Researcher: The target is a SmpA/OmlA domain-containing lipoprotein from Hymenobacter, possibly a single domain of it: MLGCSHSASFDQEVWLQNSGVEDTRNPRAYMVQDVIKNHLRAGMTRQQVVQKLGAPYKEAATYLLPPTMALPDSLRGPDSVSLSEEQRKQLAARSTQFFRTYGQRVKLLEYPVGWSIIDPRFLTVALTPDGRVLRSWVEEH

The starting minibinder is: DDEDFEEFLEALRALKLRVDREADEGEEAAIRLKRDLRSHLGRIFRELENGEITPRELRERLRDFDFEEYLDEVSEELRAAIERVIAYLRQ

Predicted structure:
Amino acid sequence: MLGCSHSASFDQEVWLQNSGVEDTRNPRAYMVQDVIKNHLRAGMTRQQVVQKLGAPYKEAATYLLPPTMALPDSLRGPDSVSLSEEQRKQLAARSTQFFRTYGQRVKLLEYPVGWSIIDPRFLTVALTPDGRVLRSWVEEH
Amino acid sequence: DDEDFEEFLEALRALKLRVDREADEGEEAAIRLKRDLRSHLGRIFRELENGEITPRELRERLRDFDFEEYLDEVSEELRAAIERVIAYLRQ
Repeated sequence: MLGCSHSASFDQEVWLQNSGVEDTRNPRAYMVQDVIKNHLRAGMTRQQVVQKLGAPYKEAATYLLPPTMALPDSLRGPDSVSLSEEQRKQLAARSTQFFRTYGQRVKLLEYPVGWSIIDPRFLTVALTPDGRVLRSWVEEH
Repeated sequence: DDEDFEEFLEALRALKLRVDREADEGEEAAIRLKRDLRSHLGRIFRELENGEITPRELRERLRDFDFEEYLDEVSEELRAAIERVIAYLRQ
């Protein structure tokens, strides 16, 4: 169950050999915190990240809110699915404008690092527009 | 029973990956299915991880979702993934 060895130092060869998103027992899970803490420094270039971690599973441009800012409740959809298609489009447009207004444009690199019970987990690396590491974290999808 | 639940989870994982893939490719029915499943399931997987619900309760929540609404609208591959989940829900 919980052992002292549930986390590990980064092993690049093992990392590079385990890029499968389907792998629920991905050994990356045990080293990802070491990667965040000791191997992904702010300011690293995209090329340096890829040289260390390999090609990302997914790479997409988006806007990232400051860590201290929450999405307003009026921009979160209601829990029910009763919105009309037009209402959904209008909510999406307002949300997009909010992110464009207050967010920073970034490119996210995603690396599979295993699964929780049913959600795949990813190391997410945010790059500034000039291609430098801004921050990284583990996210479940 | 534990093996059956693990096989159910494997079917759910395969479904989630297929839905995510086809939604990323712009398939309208997959986008709608992804959104509707997220809305229906909400925080239930967190509750399962925390031991707050049982595998039976997870199955009951998924039985309430109308997977059959999507079967004629999705790709053959996504239909197969859905039908695999339905089969485990009927056990």

Where do they meet?

Modeller: The binder's first two helices lie against the target's Trp115, Ile117, Ile118 and Asp119, with Val21, Glu22 and Lys58 further along. All structures and binding effects here are computed predictions, not measurements.

Researcher: The first round changes the binder's arginine 21 to glutamate and glutamate 49 to glycine. What happens?

Modeller: Predicted affinity is higher, and this becomes the working design. Position 21 loses a faint contact with the target's Glu22. Gly49 gives up most packing against the target's Ile117 but removes a negative charge near its Glu140. Relieving that repulsion may help, though neither substitution is isolated.

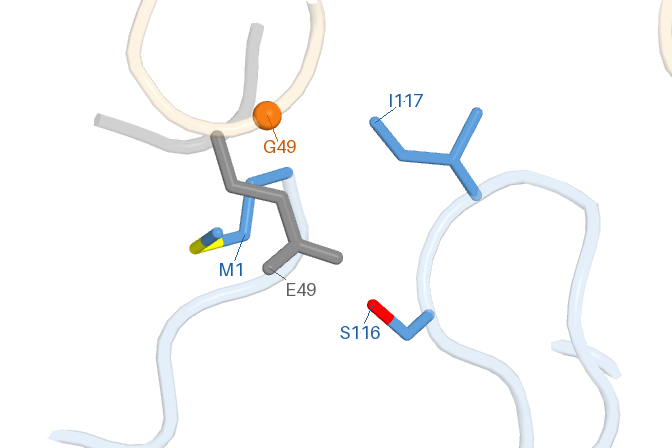
Glutamate 49 to glycine, with the old side chain gray, the new orange, and the target's Met1, Ser116 and Ile117 blue. Throughout, dashed lines are the polar contacts of just the one model drawn; the text counts only contacts that most of the models share.

Researcher: What about leucine 17 to tryptophan with asparagine 50 to lysine?

Modeller: That is expected to be a much weaker binder, with no reliable pose. Leu17 rested against the target's Val21 and Trp115, while Asn50 only grazed its Met1. Tryptophan may be too bulky there, but lysine could also contribute.

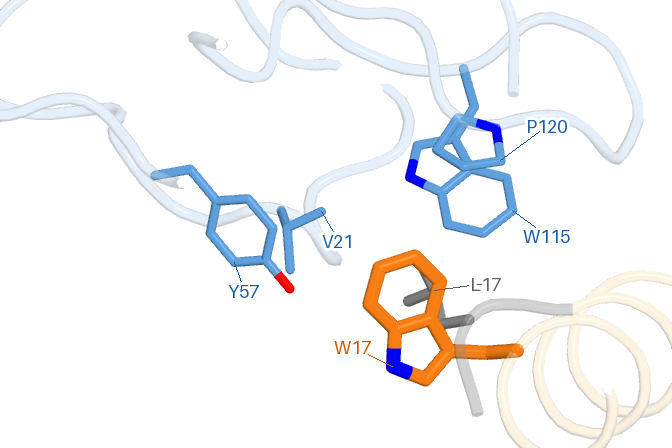
Leucine 17 to tryptophan, beside the target's Val21, Tyr57, Trp115 and Pro120.

Researcher: And lysine 16 to tyrosine with glycine 49 to isoleucine?

Modeller: Predicted affinity is far lower, and the binder's placement becomes uncertain. Lys16 formed a salt bridge with the target's Asp119 and a hydrogen bond to its His141 backbone. Tyrosine cannot supply that charge, and isoleucine might crowd the target's Ile117.

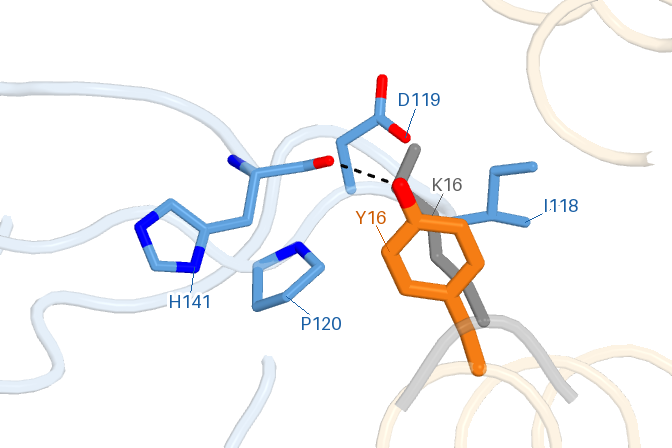
Lysine 16 to tyrosine, near the target's Asp119, Pro120 and His141.

Researcher: Leucine 12 to methionine, alone?

Modeller: It is predicted to stabilize the complex and joins the working design. Both side chains, on the first helix, pack against the target's Ile118. Flexible methionine may fit better, but the contacts don't explain the gain.

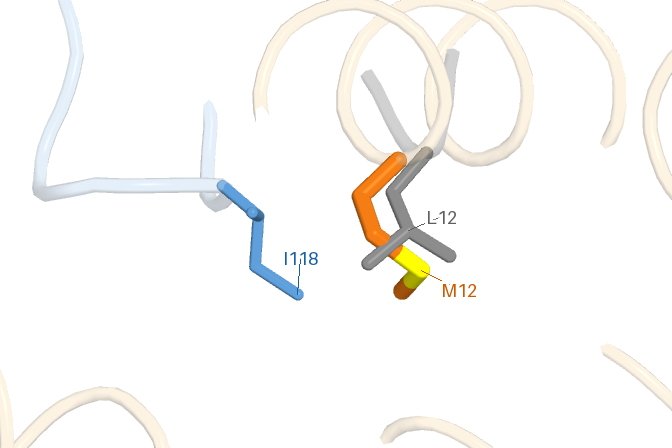
Leucine 12 to methionine, next to the target's Ile118.

Researcher: How does arginine 13 to phenylalanine fare?

Modeller: It is predicted to destabilize the complex severely, leaving no dependable pose. Arg13 lay against the target's Thr24, Trp115 and Ile118 and hydrogen-bonded to its Ile117 backbone. The site probably needs that long side chain with a donor at its tip, which phenylalanine lacks.

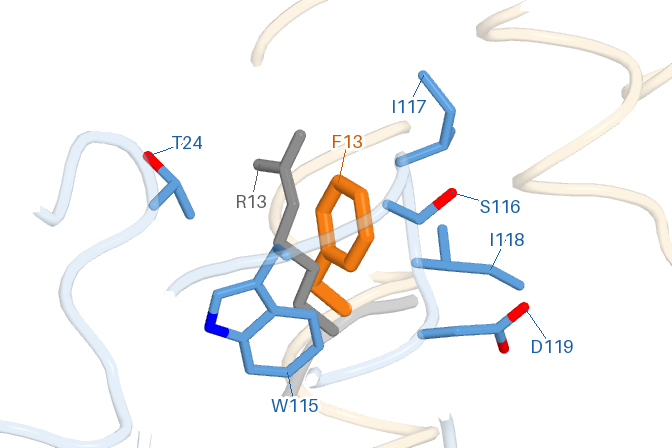
Arginine 13 to phenylalanine, overlaid on the earlier pose near the target's Trp115, Ile117 and Ile118.

Researcher: Next comes aspartate 20 to leucine, with glutamate 21 back to arginine.

Modeller: The result is expected to be a stronger binder, and both substitutions carry forward. Asp20 only brushed the target's Pro120 and His141, whereas Leu20 packs against its Tyr57 and Phe122. Arg21 forms a salt bridge with the target's Glu22. Elsewhere, the binder's Asp24 gains a hydrogen bond to Tyr57, while contacts with the target's Val21 and Thr24 fade. Covering aromatic rings and pairing charges could both help.

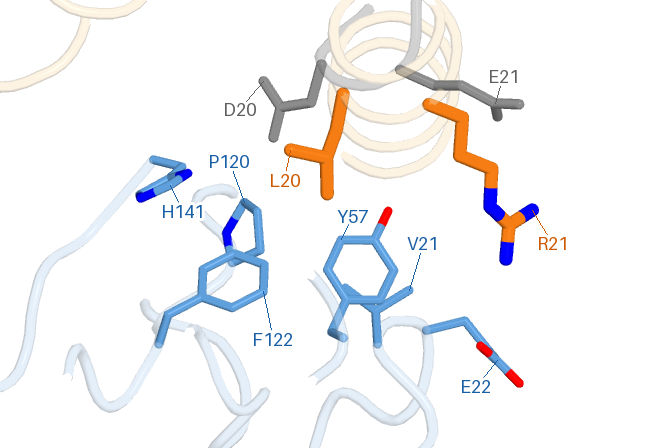
Aspartate 20 to leucine and glutamate 21 to arginine, with the target's Glu22, Tyr57 and Phe122.

Researcher: What does leucine 37 to arginine do?

Modeller: Predicted affinity is lower. Neither side chain steadily touches the target, so the contacts give no explanation. Perhaps leucine supports the second helix's packing within the binder.

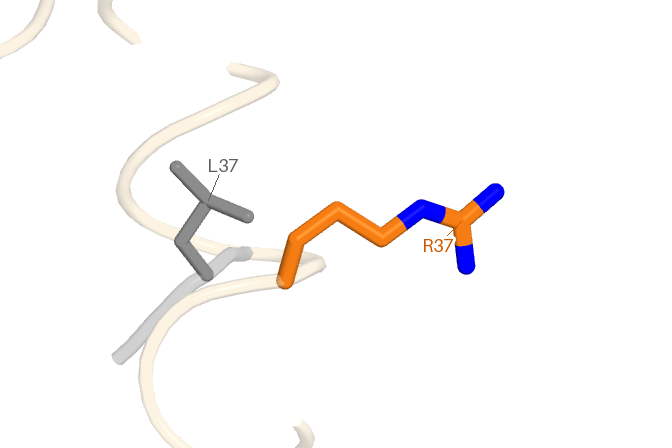
Leucine 37 to arginine, with no target residue close enough to draw.

Researcher: Arginine 13 to glycine, together with arginine 21 to glutamate?

Modeller: A far weaker binder is expected, without a credible pose. Glycine removes Arg13's side chain from the target's Trp115 and Ile118, and Glu21 cannot pair with its Glu22. Earlier working designs tolerated Glu21, so position 13 is the likelier cause.

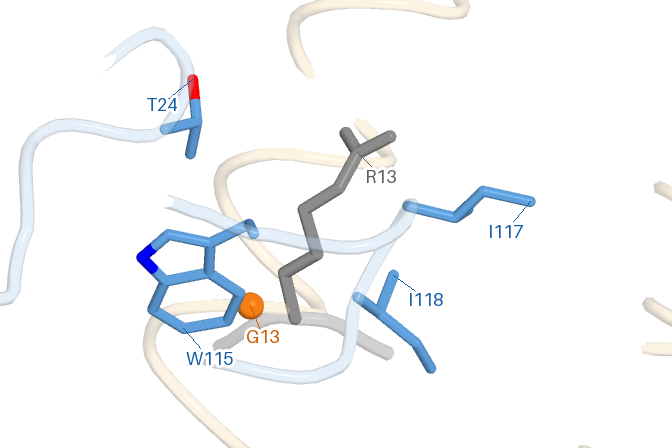
Arginine 13 to glycine, near the target's Trp115, Ile117 and Ile118.

Researcher: And arginine 38 to lysine?

Modeller: Predicted affinity is essentially unchanged, so the working design keeps arginine. This second-helix position trades a salt bridge with the target's Glu139 for a hydrogen bond to its Glu140 backbone, apparently an even exchange.

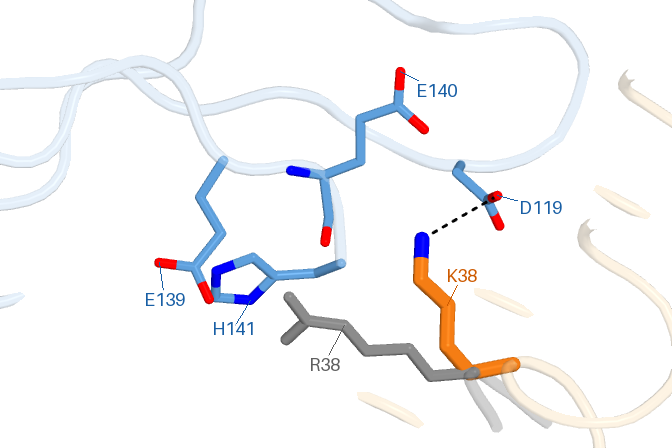
Arginine 38 to lysine, beside the target's Glu139 and Glu140.

Researcher: What if arginine 38 to lysine comes with asparagine 50 to aspartate?

Modeller: Predicted affinity stays about level, and neither is kept. Lys38 now reaches the target's Asp119 as well as its Glu140 backbone, while position 50 has no steady contact either way. This acidic patch seems to accept either positive side chain.

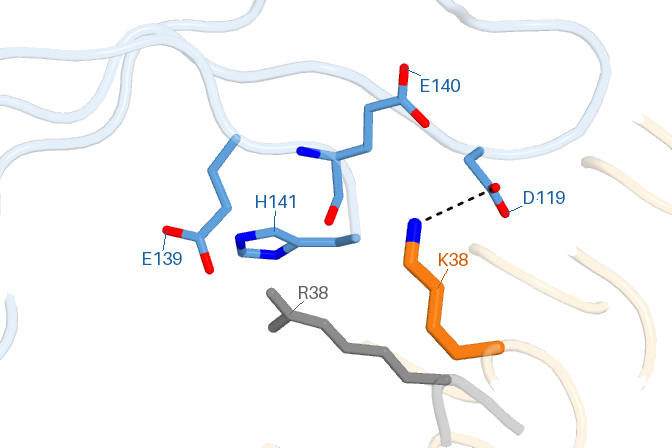
Arginine 38 to lysine, with the target's Asp119, Glu139 and Glu140.

Researcher: Arginine 13 to methionine and arginine 21 to lysine?

Modeller: The pair is predicted to destabilize the complex greatly. Met13 still packs against the target's Trp115 and Ile118 but loses the hydrogen bond to its Ile117 backbone. Lys21 only skims the target's Glu22, without a salt bridge. Both lost polar contacts may matter.

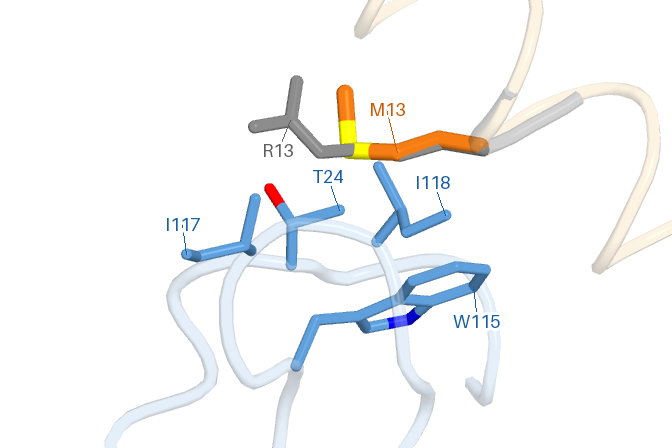
Arginine 13 to methionine, against the target's Trp115, Ile117 and Ile118.

Researcher: How about glutamate 69 to lysine with glutamate 83 to arginine?

Modeller: There is little change in predicted affinity, and the working design stands. Position 69, on the fourth helix, loses its salt bridge with the target's Arg88, suggesting that bridge contributes little. Position 83 makes no lasting contact before or after.

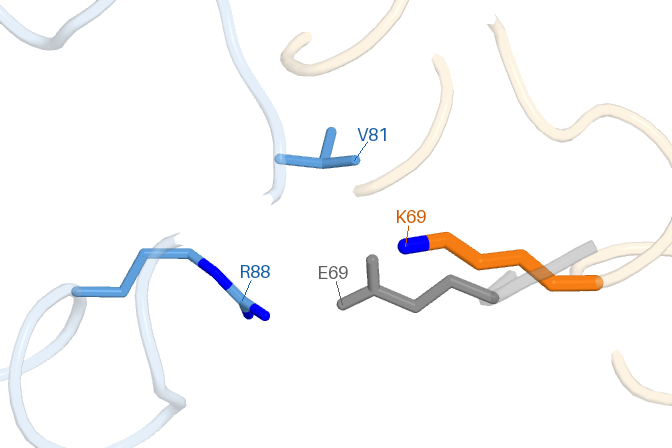
Glutamate 69 to lysine, near the target's Val81 and Arg88.

Researcher: Valine 19 to alanine?

Modeller: It is expected to bind about as well, and is not adopted. Although on the first helix, neither side chain steadily engages the target.

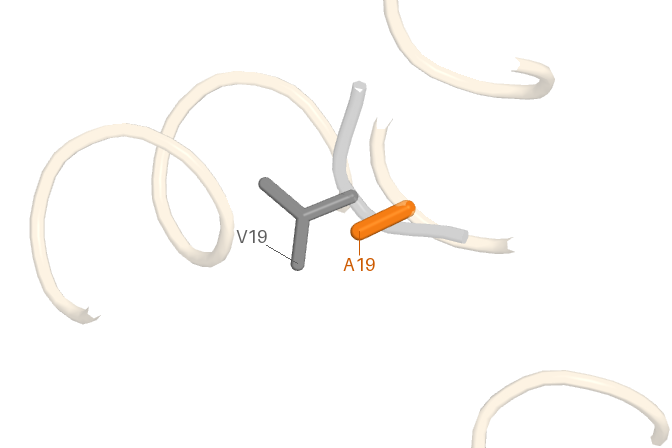
Valine 19 to alanine, with no target residue near enough to show.

Researcher: Serine 39 to alanine, plus arginine 61 to lysine?

Modeller: Predicted affinity is much the same, so neither carries forward. Ala39 picks up only a glancing contact with the target's Pro78, and position 61, on the third helix, stays out of the interface.

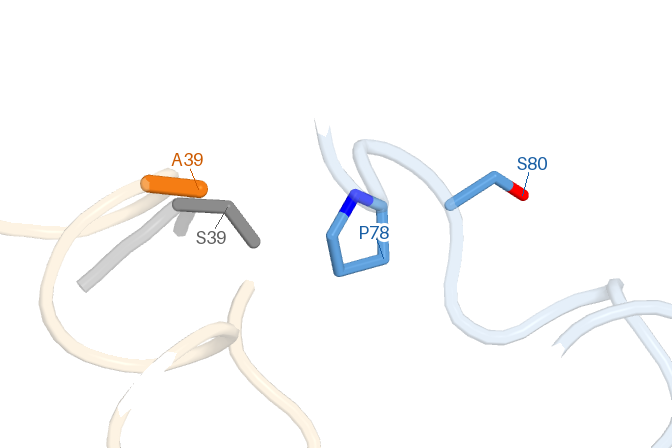
Serine 39 to alanine, near the target's Pro78 and Ser80.

Researcher: What about arginine 13 to methionine with leucine 48 to lysine?

Modeller: Predicted affinity is much lower. Met13 again keeps the packing but loses the backbone hydrogen bond, this time with Arg21 retained. However, Lys48 also loses a light contact with the target's Ile117, and the binder's Phe45 leaves Ile118, so methionine may not be solely responsible.

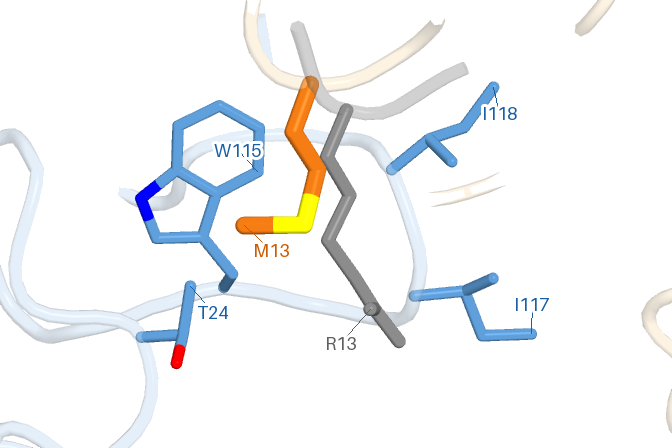
Arginine 13 to methionine, with the target's Thr24, Trp115, Ile117 and Ile118.

Researcher: Arginine 13 to leucine and lysine 16 to tyrosine?

Modeller: This variant is expected to be a far weaker binder, and no pose is trustworthy. Leucine cannot reproduce Arg13's hydrogen bond to the target's Ile117 backbone, nor tyrosine Lys16's salt bridge with its Asp119. Their separate effects are unknown.

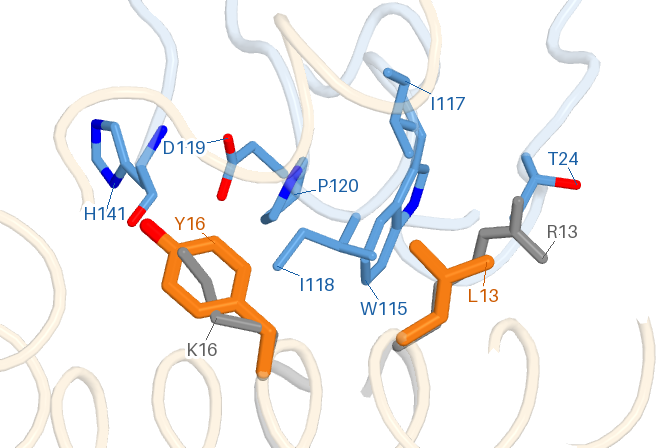
Arginine 13 to leucine and lysine 16 to tyrosine, overlaid on the earlier pose near the target's Ile117, Asp119 and His141.

Researcher: Aspartate 36 to glutamate?

Modeller: It is predicted to leave the complex about as stable, and is not kept. This second-helix residue swaps a marginal contact with the target's Val81 for an equally faint one with its Arg88.

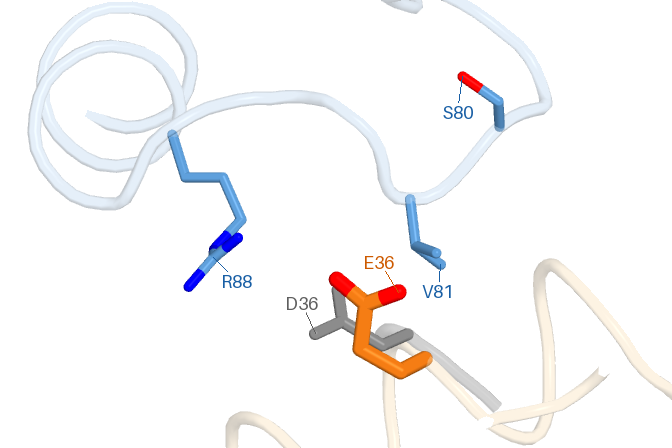
Aspartate 36 to glutamate, beside the target's Ser80, Val81 and Arg88.

Researcher: And aspartate 36 to leucine?

Modeller: Again, predicted affinity hardly moves. Leu36 just brushes the target's Ser80. Acidic and hydrophobic side chains perform alike, probably because this position sits at the rim.

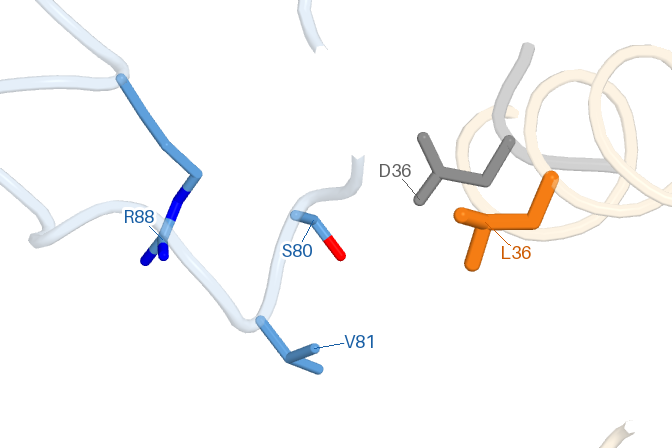
Aspartate 36 to leucine, near the target's Ser80, Val81 and Arg88.

Researcher: Which design comes out best overall?

Modeller: The working design from round six, whose predicted affinity is far higher than the starting design's. It carries leucine 12 to methionine, aspartate 20 to leucine and glutamate 49 to glycine, with Arg21 restored.

Its sequence is: DDEDFEEFLEAMRALKLRVLREADEGEEAAIRLKRDLRSHLGRIFRELGNGEITPRELRERLRDFDFEEYLDEVSEELRAAIERVIAYLRQ

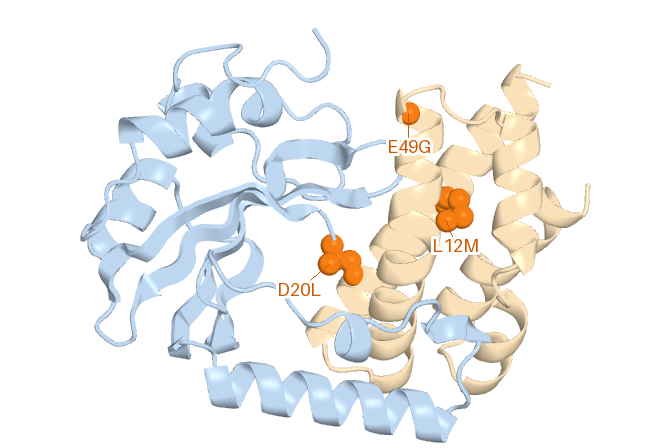
The final complex, with the target pale blue, the binder pale orange and side chains that differ from the start as orange spheres.

Researcher: What does this target want from a binder?

Modeller: The predictions favor hydrophobic cover for the target's Ile117 and Ile118, supplied by the binder's Leu9, Met12 and Phe45, with Leu17 on the target's Trp115 and Leu20 on its Tyr57 and Phe122.

Among polar residues, they favor the binder's Arg13, which combines packing with a hydrogen bond to the Ile117 backbone, and Lys16, which pairs with the target's Asp119. Every variant replacing either had far lower predicted affinity, though only position 13 was changed alone. Around these, the binder's Arg21 meets Glu22, Asp24 meets Lys58, and a positive residue at 38 faces the acidic patch. The binder's positions 19, 36, 39, 61, 69 and 83 appear tolerant.

The predictions argue against replacing the binder's Arg13 or putting arginine at 37. More tentatively, since these changes came in pairs, they argue against tyrosine at 16, tryptophan at 17, lysine at 48 and a bulky or acidic side chain at 49.